Antibody variants against the archaeal ribosomal protein eL30

The target is the archaeal large ribosomal subunit protein eL30: MDIGRELKIAINTGKVYFGVSQAKKAVRKGEAKLVIVAKNCPEKISGARVYEYPGTNVELGTVCGKPFPISAVTIVNEGESKILRLGE

The starting binder is an antibody Fv: VH: QVQLVQSGAEVKKPGASVKVSCKASGYTFTSYVTHWVRQAPGQGLEWMGYIFRGDGFAKYHQNFKDRVTMTRDTSISTAYMELSRLRSDDTAVYYCARRQDKSSSSGGLAYWGQGTTVTVSS VL: DIVMSQSPSSLSASVGDRVTITCKSSQSLLSGKLGRNDLAWYQQKPGKSPKLLIYWANKLESGVPDRFSGSGSGTDFTLTISSLQPEDFATYYCQQDYDGYTFGQGTKLEIK

Predicted structure:
């Protein structure tokens, strides 16, 4: 799976949040289908399915097409992406 | 109530282009992609592509990528499919479609336009 | 593309018969992480748009009669009509959305 491609599809066709604070909020609401965390994410996310991205928050931000570091990406709706198959 | 209403039938000559419209109502248009599927007379269904809700980015099936352009106008909740360099084997009914309303994940194309007949003949 | 092959291409049956239609994919449609198969079934009557019947191989779409059911996993899938009704005269298509979007060639069901 090309994680970067599937993340871009999810961002454009689905519903995706960025950041640890947004991830925790989505988990509390029961909305989070998957949380993708950078290797250097400063906090542990629990209460939802978590996948560790094999890179830093800078690399994860770049893969999401963002000019800033992202420590966590929350998939609320995958849209047309296959991102929920991550880790298969 | 979700509705997809397409533009009327078209008759074209080989080499021309056709642009089919699909007006959406009953849902937040920018929250869903619009799929395009065609069906030649007496033939099966053929997926053509979809248009993203974002910057207008589209995904095209390989068979159409050189001749198809999918666009949208969010101000009137309308998707468009334009097929250029028409040939007689492009004669078909063209459908727009949308996925189900599933909160946990998508599954199948639940909503379809009525279809637009495009006839390409000399 | 994932190739979808349906069989038979056409069949005739009587009202009340049990009818099965098969669909085979060129690769597995099973997502192990989601525990589901990305396979849908559609009904299409002459001059009409397709109607979604079954999604995820075995889930009945809302408003579809329960005489329709789907089964199978991986590469082999079956649509069953348990007691054929006159309004079930149509062409049936399977469709995968595991990788890309492709339809089977269709199965035309005629009522004797």
């Amino acid at each position: 799976m090309d994680i970067g491609r599937e993340l871009k599809i999810a961002i454009n066709t689905g519903k995706v949040y960025f950041g640890v604070s947004q991830a925790k909020k989505a988990v509390r609401k029961g909305e989070a289908k998957l949380v993708i965390v950078a290797k250097n994410c400063p906090e542990k996310i629990s209460g939802a399915r978590v996948y560790e991205y094999p890179g830093t928050n800078v690399e994860l931000g770049t893969v999401c097409g963002k000019p800033f570091p992202i420590s966590a990406v929350t998939i609320v709706n995958e849209g047309e992406s296959k991102i929920l198959r991550l880790g298969e | 109530q979700v509705q997809l209403v397409q533009s009327g039938a078209e008759v074209k000559k080989p080499g021309a282009s056709v642009k089919v419209s699909c007006k959406a109502s009953g849902y937040t248009f920018t929250s869903y992609v619009t799929h395009w599927v065609r069906q030649a007379p007496g033939q099966g269904l053929e997926w053509m592509g979809y248009i993203f809700r974002g910057d207008g980015f589209a995904k095209y099936h390989q068979n159409f990528k050189d001749r198809v352009t999918m666009t949208r106008d969010t101000s009137i909740s309308t998707a468009y499919m334009e097929l250029s360099r028409l040939r007689s084997d492009d004669t078909a009914v063209y459908y727009c479609a949308r996925r189900q309303d599933k909160s946990s994940s998508s599954g199948g194309l639940a909503y379809w336009g009525q279809g637009t007949t495009v006839t390409v003949s000399s | 593309d994932i190739v979808m092959s349906q069989s038979p291409s056409s069949l005739s049956a009587s009202v009340g018969d049990r009818v099965t239609i098969t669909c085979k994919s060129s690769q597995s449609l099973l997502s192990g992480k989601l525990g589901r198969n990305d396979l849908a079934w559609y009904q299409q009557k002459p001059g009409k748009s397709p109607k979604l019947l079954i999604y995820w191989a075995n889930k009945l779409e809302s408003g579809v009669p329960d005489r329709f059911s789907g089964s199978g996993s991986g590469t082999d899938f079956t649509l069953t009509i348990s007691s054929l009704q006159p309004e079930d005269f149509a062409t049936y298509y399977c469709q995968q959305d595991y990788d890309g979007y492709t339809f089977g060639q269709g199965t035309k069901l005629e009522i004797k």

All structures and changes in binding described here come from computation, and none has been measured.

The edit L:Ser31→Glu makes predicted affinity fall sharply. (H: and L: mark the binder's heavy and light chains, target residues have no prefix, and each chain is numbered sequentially.) In CDR-L1 the serine rests against Arg85 and hydrogen-bonds to Glu88. A glutamate would bring negative charge close to Glu88, so repulsion is plausible, although the variant yields no reliable pose in which to check this. The starting design remains the incumbent, the best so far.

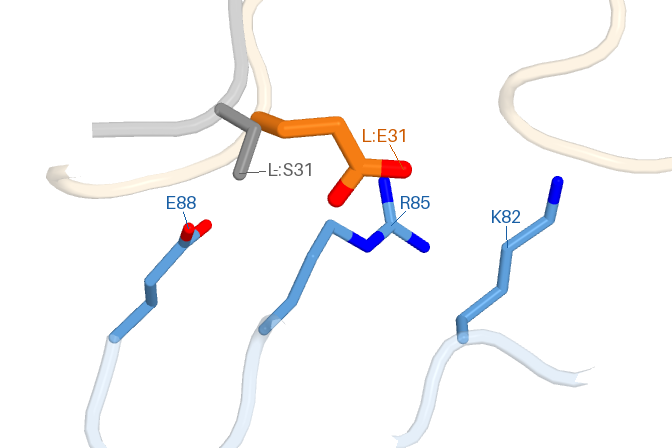
L:Ser31→Glu is laid onto the earlier pose, with the old side chain gray, the new one orange and target residues Lys82, Arg85 and Glu88 blue. Here and below, any dashes link polar atoms that lie close in one sampled model; the text counts only contacts that most of the models share.

With H:Lys102→Leu, predicted affinity rises, and this variant becomes the incumbent. The CDR-H3 lysine only grazes Asn77, whereas the leucine packs against it and forms a backbone hydrogen bond to it. An uncharged side chain may let the loop settle closer here, outweighing the loss of a backbone hydrogen bond from H:Ser103 to the target's Lys33.

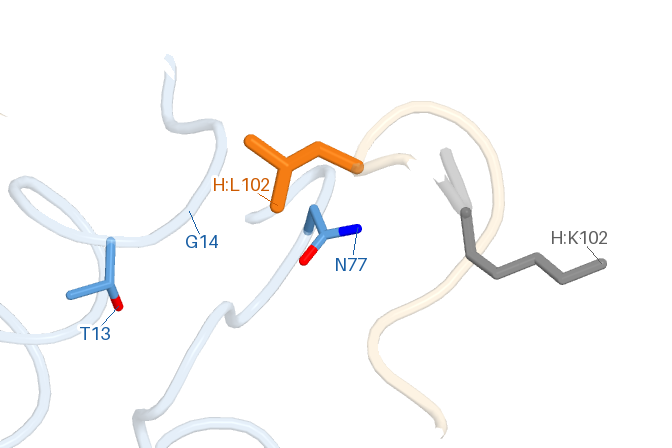
H:Lys102→Leu is shown in the new pose with Thr13, Gly14 and Asn77.

Combining H:His35→Tyr, H:Leu102→Ser and L:Gly32→Tyr gives much lower predicted affinity, and the edits are dropped. In the incumbent, H:His35 of CDR-H1 hydrogen-bonds to Glu80, H:Leu102 engages Asn77, and the backbone of L:Gly32 bonds to Glu88. Either tyrosine might crowd a polar contact, and serine offers less packing surface, but the complex cannot be placed with confidence and no single edit can be blamed.

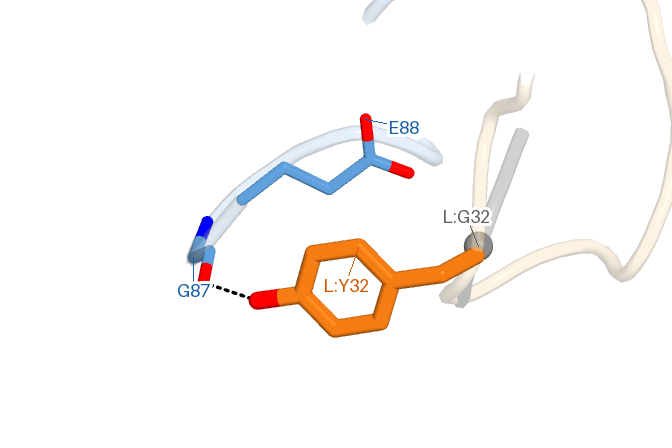
L:Gly32→Tyr appears beside Gly87 and Glu88.

H:Ser103→Tyr leaves predicted affinity about the same. The serine in CDR-H3 scarcely reaches Asn77, while the tyrosine makes a backbone hydrogen bond to it. That bond does not involve the aromatic ring and brings no evident net benefit, so the incumbent stands.

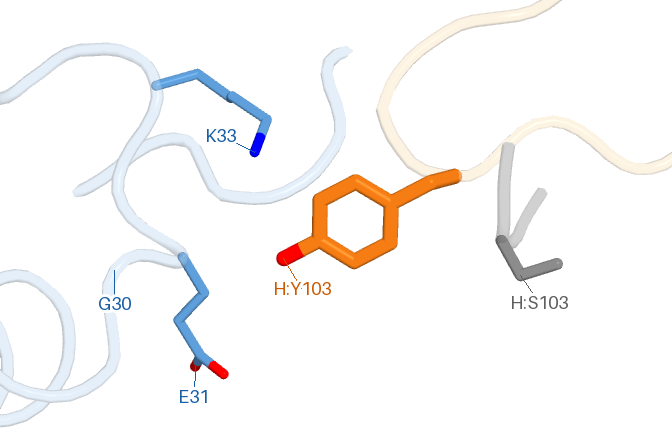
H:Ser103→Tyr is shown in the new pose with the target's Gly30, Glu31 and Lys33.

After H:Arg99→Tyr, predicted affinity decreases steeply. This CDR-H3 arginine lies against Glu80 and forms a salt bridge with it. Tyrosine cannot supply the positive charge, which probably explains why no dependable binding mode emerges. The arginine stays.

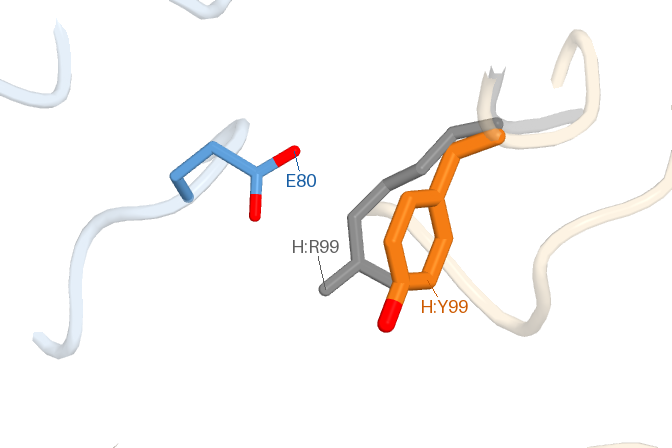
H:Arg99→Tyr is overlaid on the earlier pose next to Glu80.

The charge reversal H:Arg53→Glu makes predicted affinity far lower and is not kept. From CDR-H2, the arginine hydrogen-bonds to the backbone of Asn12 and Gly14. Backbone carbonyls need a donor, which arginine provides and glutamate does not. This is a likely cause, though the variant's own contacts remain uncertain.

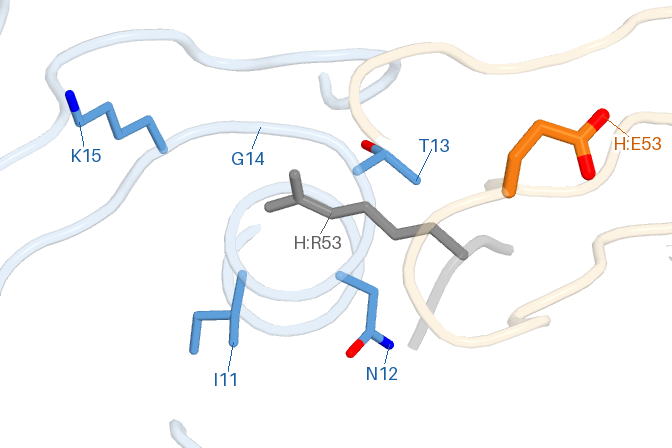
H:Arg53→Glu is drawn with the target segment from Ile11 to Lys15.

When H:Arg53→Thr, H:Leu102→Tyr and L:Arg36→His are made together, predicted affinity falls a long way, and the incumbent is unchanged. The original residues provide the bonds to the Asn12 and Gly14 backbone, the contact with Asn77, and a salt bridge from CDR-L1 to Glu78, respectively. Threonine has little reach and histidine is mostly uncharged, so both arginines may be missed. No trustworthy pose results, and the effects cannot be separated.

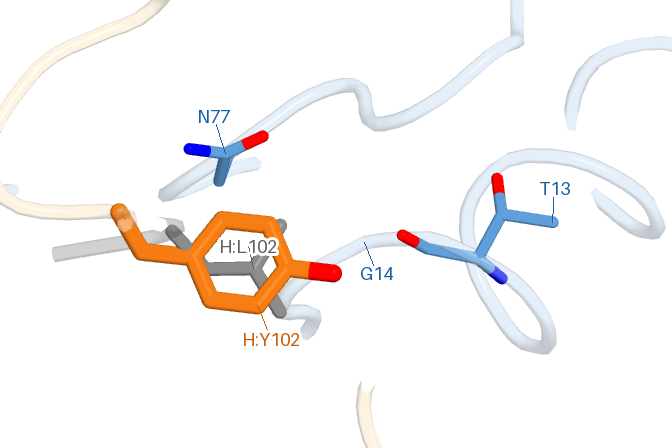
H:Leu102→Tyr is laid onto the earlier pose near Thr13, Gly14 and Asn77.

For the variant carrying H:Gly54→Leu, H:Ser103→Tyr and L:Gly32→Lys, predicted affinity is higher, and all three edits pass into the incumbent. The contacts do not explain the gain. H:Leu54 in CDR-H2 finds no stable partner where glycine brushed Asn12, and H:Tyr103 only skims the target's Lys33 and Asn77. L:Lys32 keeps the backbone bond to Glu88, while L:Ser31 loses its own bond to that residue. The tyrosine edit was neutral alone, which suggests a role for the other edits or for the combination.

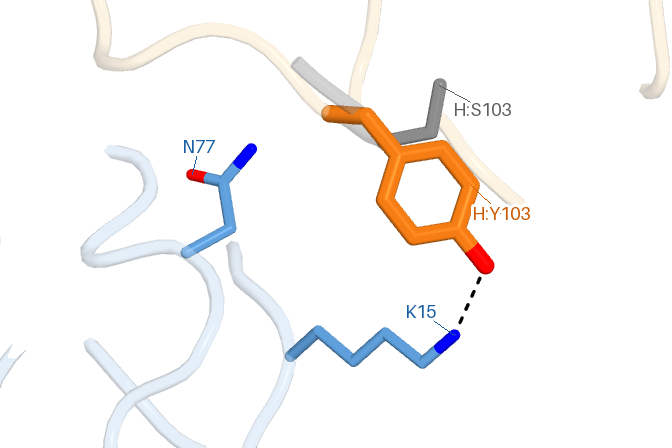
H:Ser103→Tyr is shown with Lys15 and Asn77.

L:Lys33→Tyr brings a large decrease in predicted affinity, so the lysine is retained. Although it lies near the like-charged Arg49, this CDR-L1 lysine packs against Arg49, Gly87 and Glu88 and makes a backbone hydrogen bond to Glu88. Tyrosine removes the charge but leaves the binder without a convincing placement. A slender, flexible side chain may fit here better than a ring.

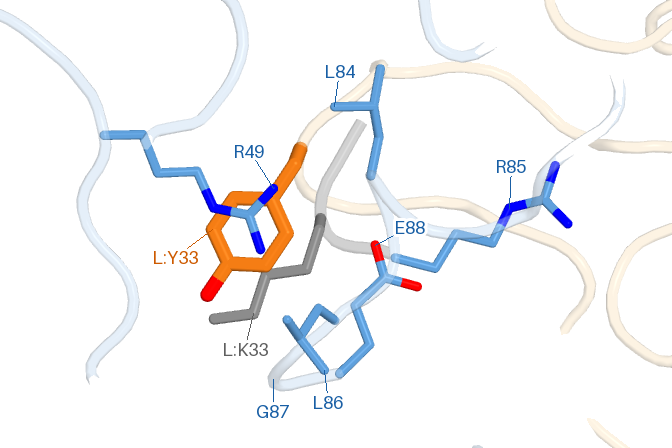
L:Lys33→Tyr is drawn with Arg49 and the stretch from Leu84 to Glu88.

With H:Phe57→Glu, H:Ser104→Asp and L:Tyr101→Arg, predicted affinity is lower, and none of the edits is kept. In CDR-H2, phenylalanine packing on Ile9, Asn12 and Thr13 gives way to a salt bridge with Lys8. H:Asp104 loses the serine's faint contact with the target's Lys33 and Asn77, and in CDR-L3 a hydrogen bond to Glu80 becomes a salt bridge. Meanwhile H:Arg99 shifts its packing from Glu80 to Gly79, and H:Arg53 gains a bond to the Gly14 backbone. The new charge pairs apparently fail to repay the lost packing, though each edit's share is unknown.

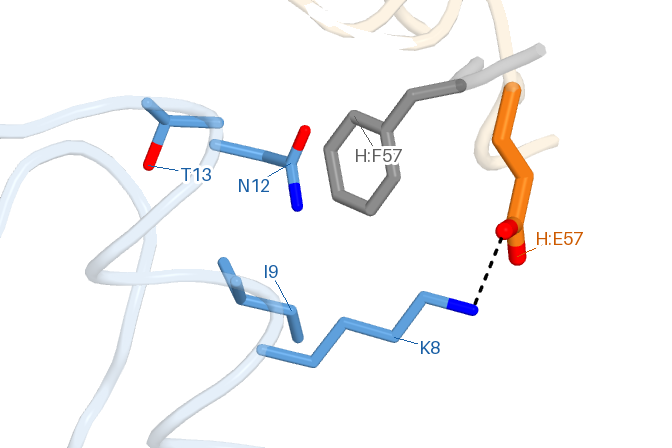
H:Phe57→Glu appears with Lys8, Ile9, Asn12 and Thr13.

The edits H:Phe52→Tyr, L:Lys32→Asn and L:Lys33→Glu make predicted affinity fall sharply, and the incumbent holds. H:Phe52 of CDR-H2 lies against Asn12 and Thr13, and both lysines bond through their backbones to Glu88. A glutamate at L:33 might complement Arg49, but it could also repel Glu88. With simultaneous edits and no credible pose, that explanation is tentative.

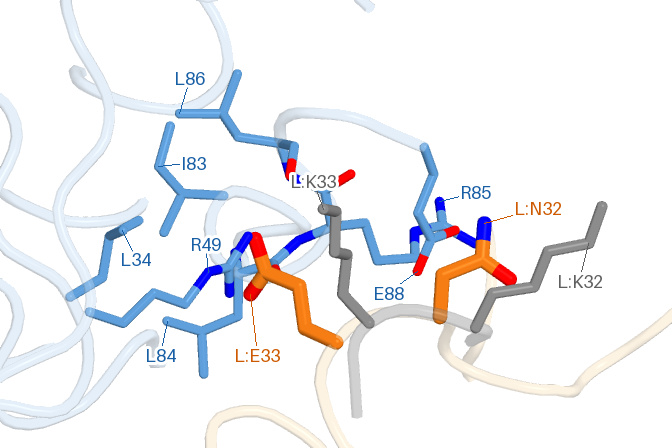
L:Lys33→Glu and L:Lys32→Asn are overlaid on the earlier pose, with target residues including Arg49, Leu84, Arg85 and Glu88.

On making L:Ser31→Leu, predicted affinity decreases, so serine stays. The leucine extends the packing from Arg85 to Leu84 and Glu88, and L:Asp99 gains a salt bridge to Arg85. Elsewhere, however, H:Tyr50 loses Thr13, H:Phe57 loses Ile9 and Thr13, and H:Arg99 comes near the like-charged Lys82. Extra bulk in the light chain may tilt the binder at the heavy chain's expense.

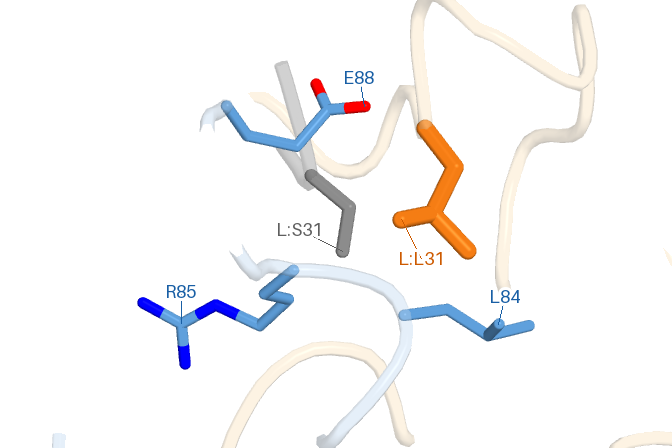
L:Ser31→Leu is shown with Leu84, Arg85 and Glu88.

With H:Phe52→Gly, predicted affinity increases greatly, giving a new incumbent. Glycine gives up nearly all of the ring's contact with Asn12 and Thr13. Its neighbour H:Arg53, however, gains a backbone-to-backbone hydrogen bond with Asn12, packing against Thr13 and a bond to the Gly14 backbone. Removing the ring, or freeing the backbone, probably lets CDR-H2 fit this segment more closely.

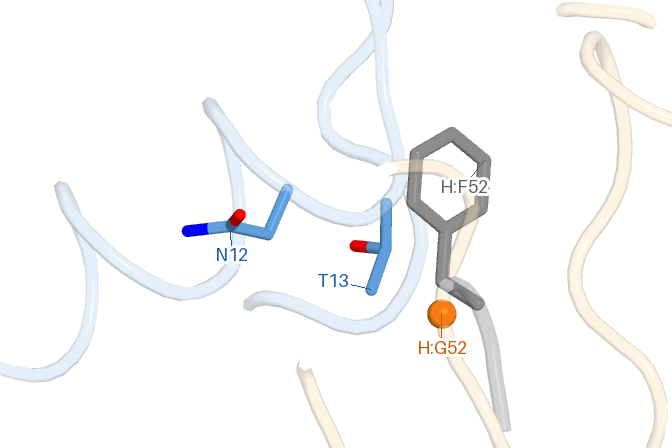
H:Phe52→Gly is drawn beside Asn12 and Thr13.

H:Leu102→Pro makes predicted affinity rise and is carried forward. By this stage the leucine has no persistent target contact, and the proline has none either. The gains lie further along CDR-H3, where H:Tyr103 now meets Gly14, and H:Ser104 packs against Gly79 and hydrogen-bonds to Glu80. Proline restricts the backbone and may hold the loop in a shape that presents these neighbours well.

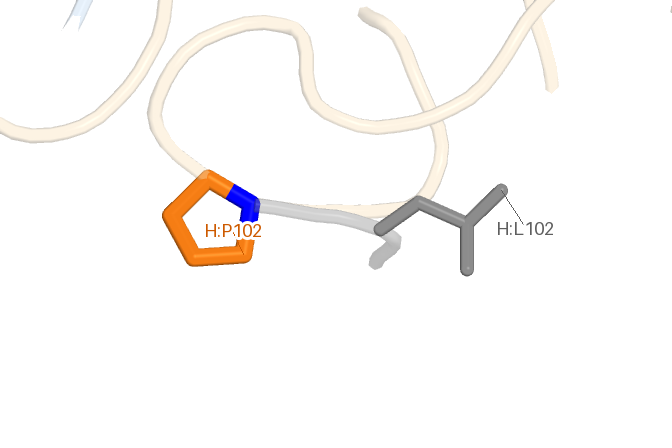
H:Leu102→Pro is shown in the new pose, with no target residue near enough to draw.

After L:Ser31→Thr, predicted affinity is essentially unchanged, and the incumbent keeps its serine. Both side chains make only glancing contact with Arg85 and Glu88, so the added methyl group seems to be tolerated without being useful.

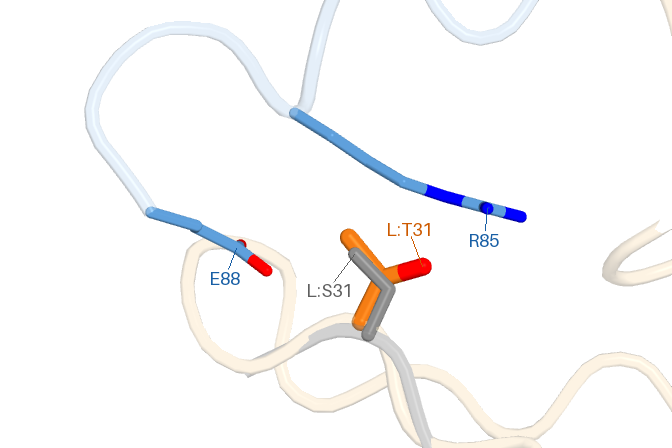
L:Ser31→Thr appears with Arg85 and Glu88.

The best design overall carries H:Phe52→Gly, H:Gly54→Leu, H:Lys102→Pro, H:Ser103→Tyr and L:Gly32→Lys. Its predicted affinity is far higher than that of the starting design, and its interface is modelled with confidence.

Its sequence is: VH: QVQLVQSGAEVKKPGASVKVSCKASGYTFTSYVTHWVRQAPGQGLEWMGYIGRLDGFAKYHQNFKDRVTMTRDTSISTAYMELSRLRSDDTAVYYCARRQDPYSSSGGLAYWGQGTTVTVSS VL: DIVMSQSPSSLSASVGDRVTITCKSSQSLLSKKLGRNDLAWYQQKPGKSPKLLIYWANKLESGVPDRFSGSGSGTDFTLTISSLQPEDFATYYCQQDYDGYTFGQGTKLEIK

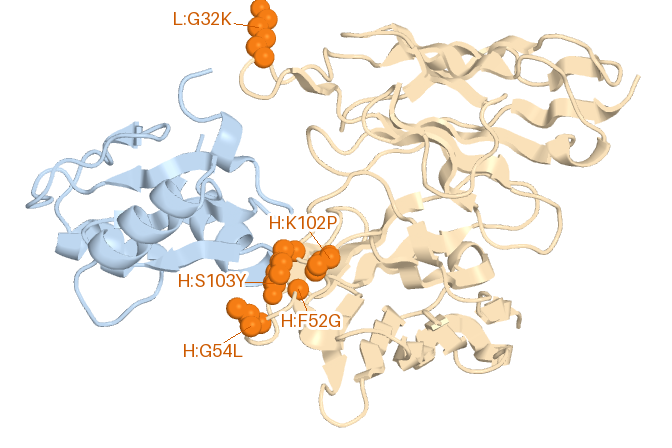
The final complex has the target in pale blue and the binder in pale orange, with side chains that differ from the start as orange spheres.

The predictions favor a binder that meets the target's acidic Glu78 to Glu80 loop with positive charge and hydrogen-bond donors. H:Arg99 pairs with Glu80, supported by bonds from H:His35, H:Ser104 and L:Tyr101, while L:Arg36 pairs with Glu78. H:Val33 and H:Tyr50 pack against both Glu80 and Thr13. Along Ile9 to Gly14, the preferred arrangement is a long donor at H:Arg53, glycine beside it at H:52, and nonpolar packing from H:Phe57 and H:Leu54. Proline at H:102 appears to help indirectly, with H:Tyr103 lying against Gly14, Lys15 and Asn77.

At the target's C-terminal end, the predictions favor backbone bonds from L:32 and L:33 to Glu88, with lysine at L:33 and a small, neutral residue at L:31. L:Leu34 covers Leu84, while L:Asp38 and L:Tyr98 engage Arg85. They disfavor replacing H:Arg53, H:Arg99 or L:Lys33 with the aromatic or acidic residues tried, placing a large or acidic side chain at L:31, and gaining local contacts at the cost of the packing by H:Phe57.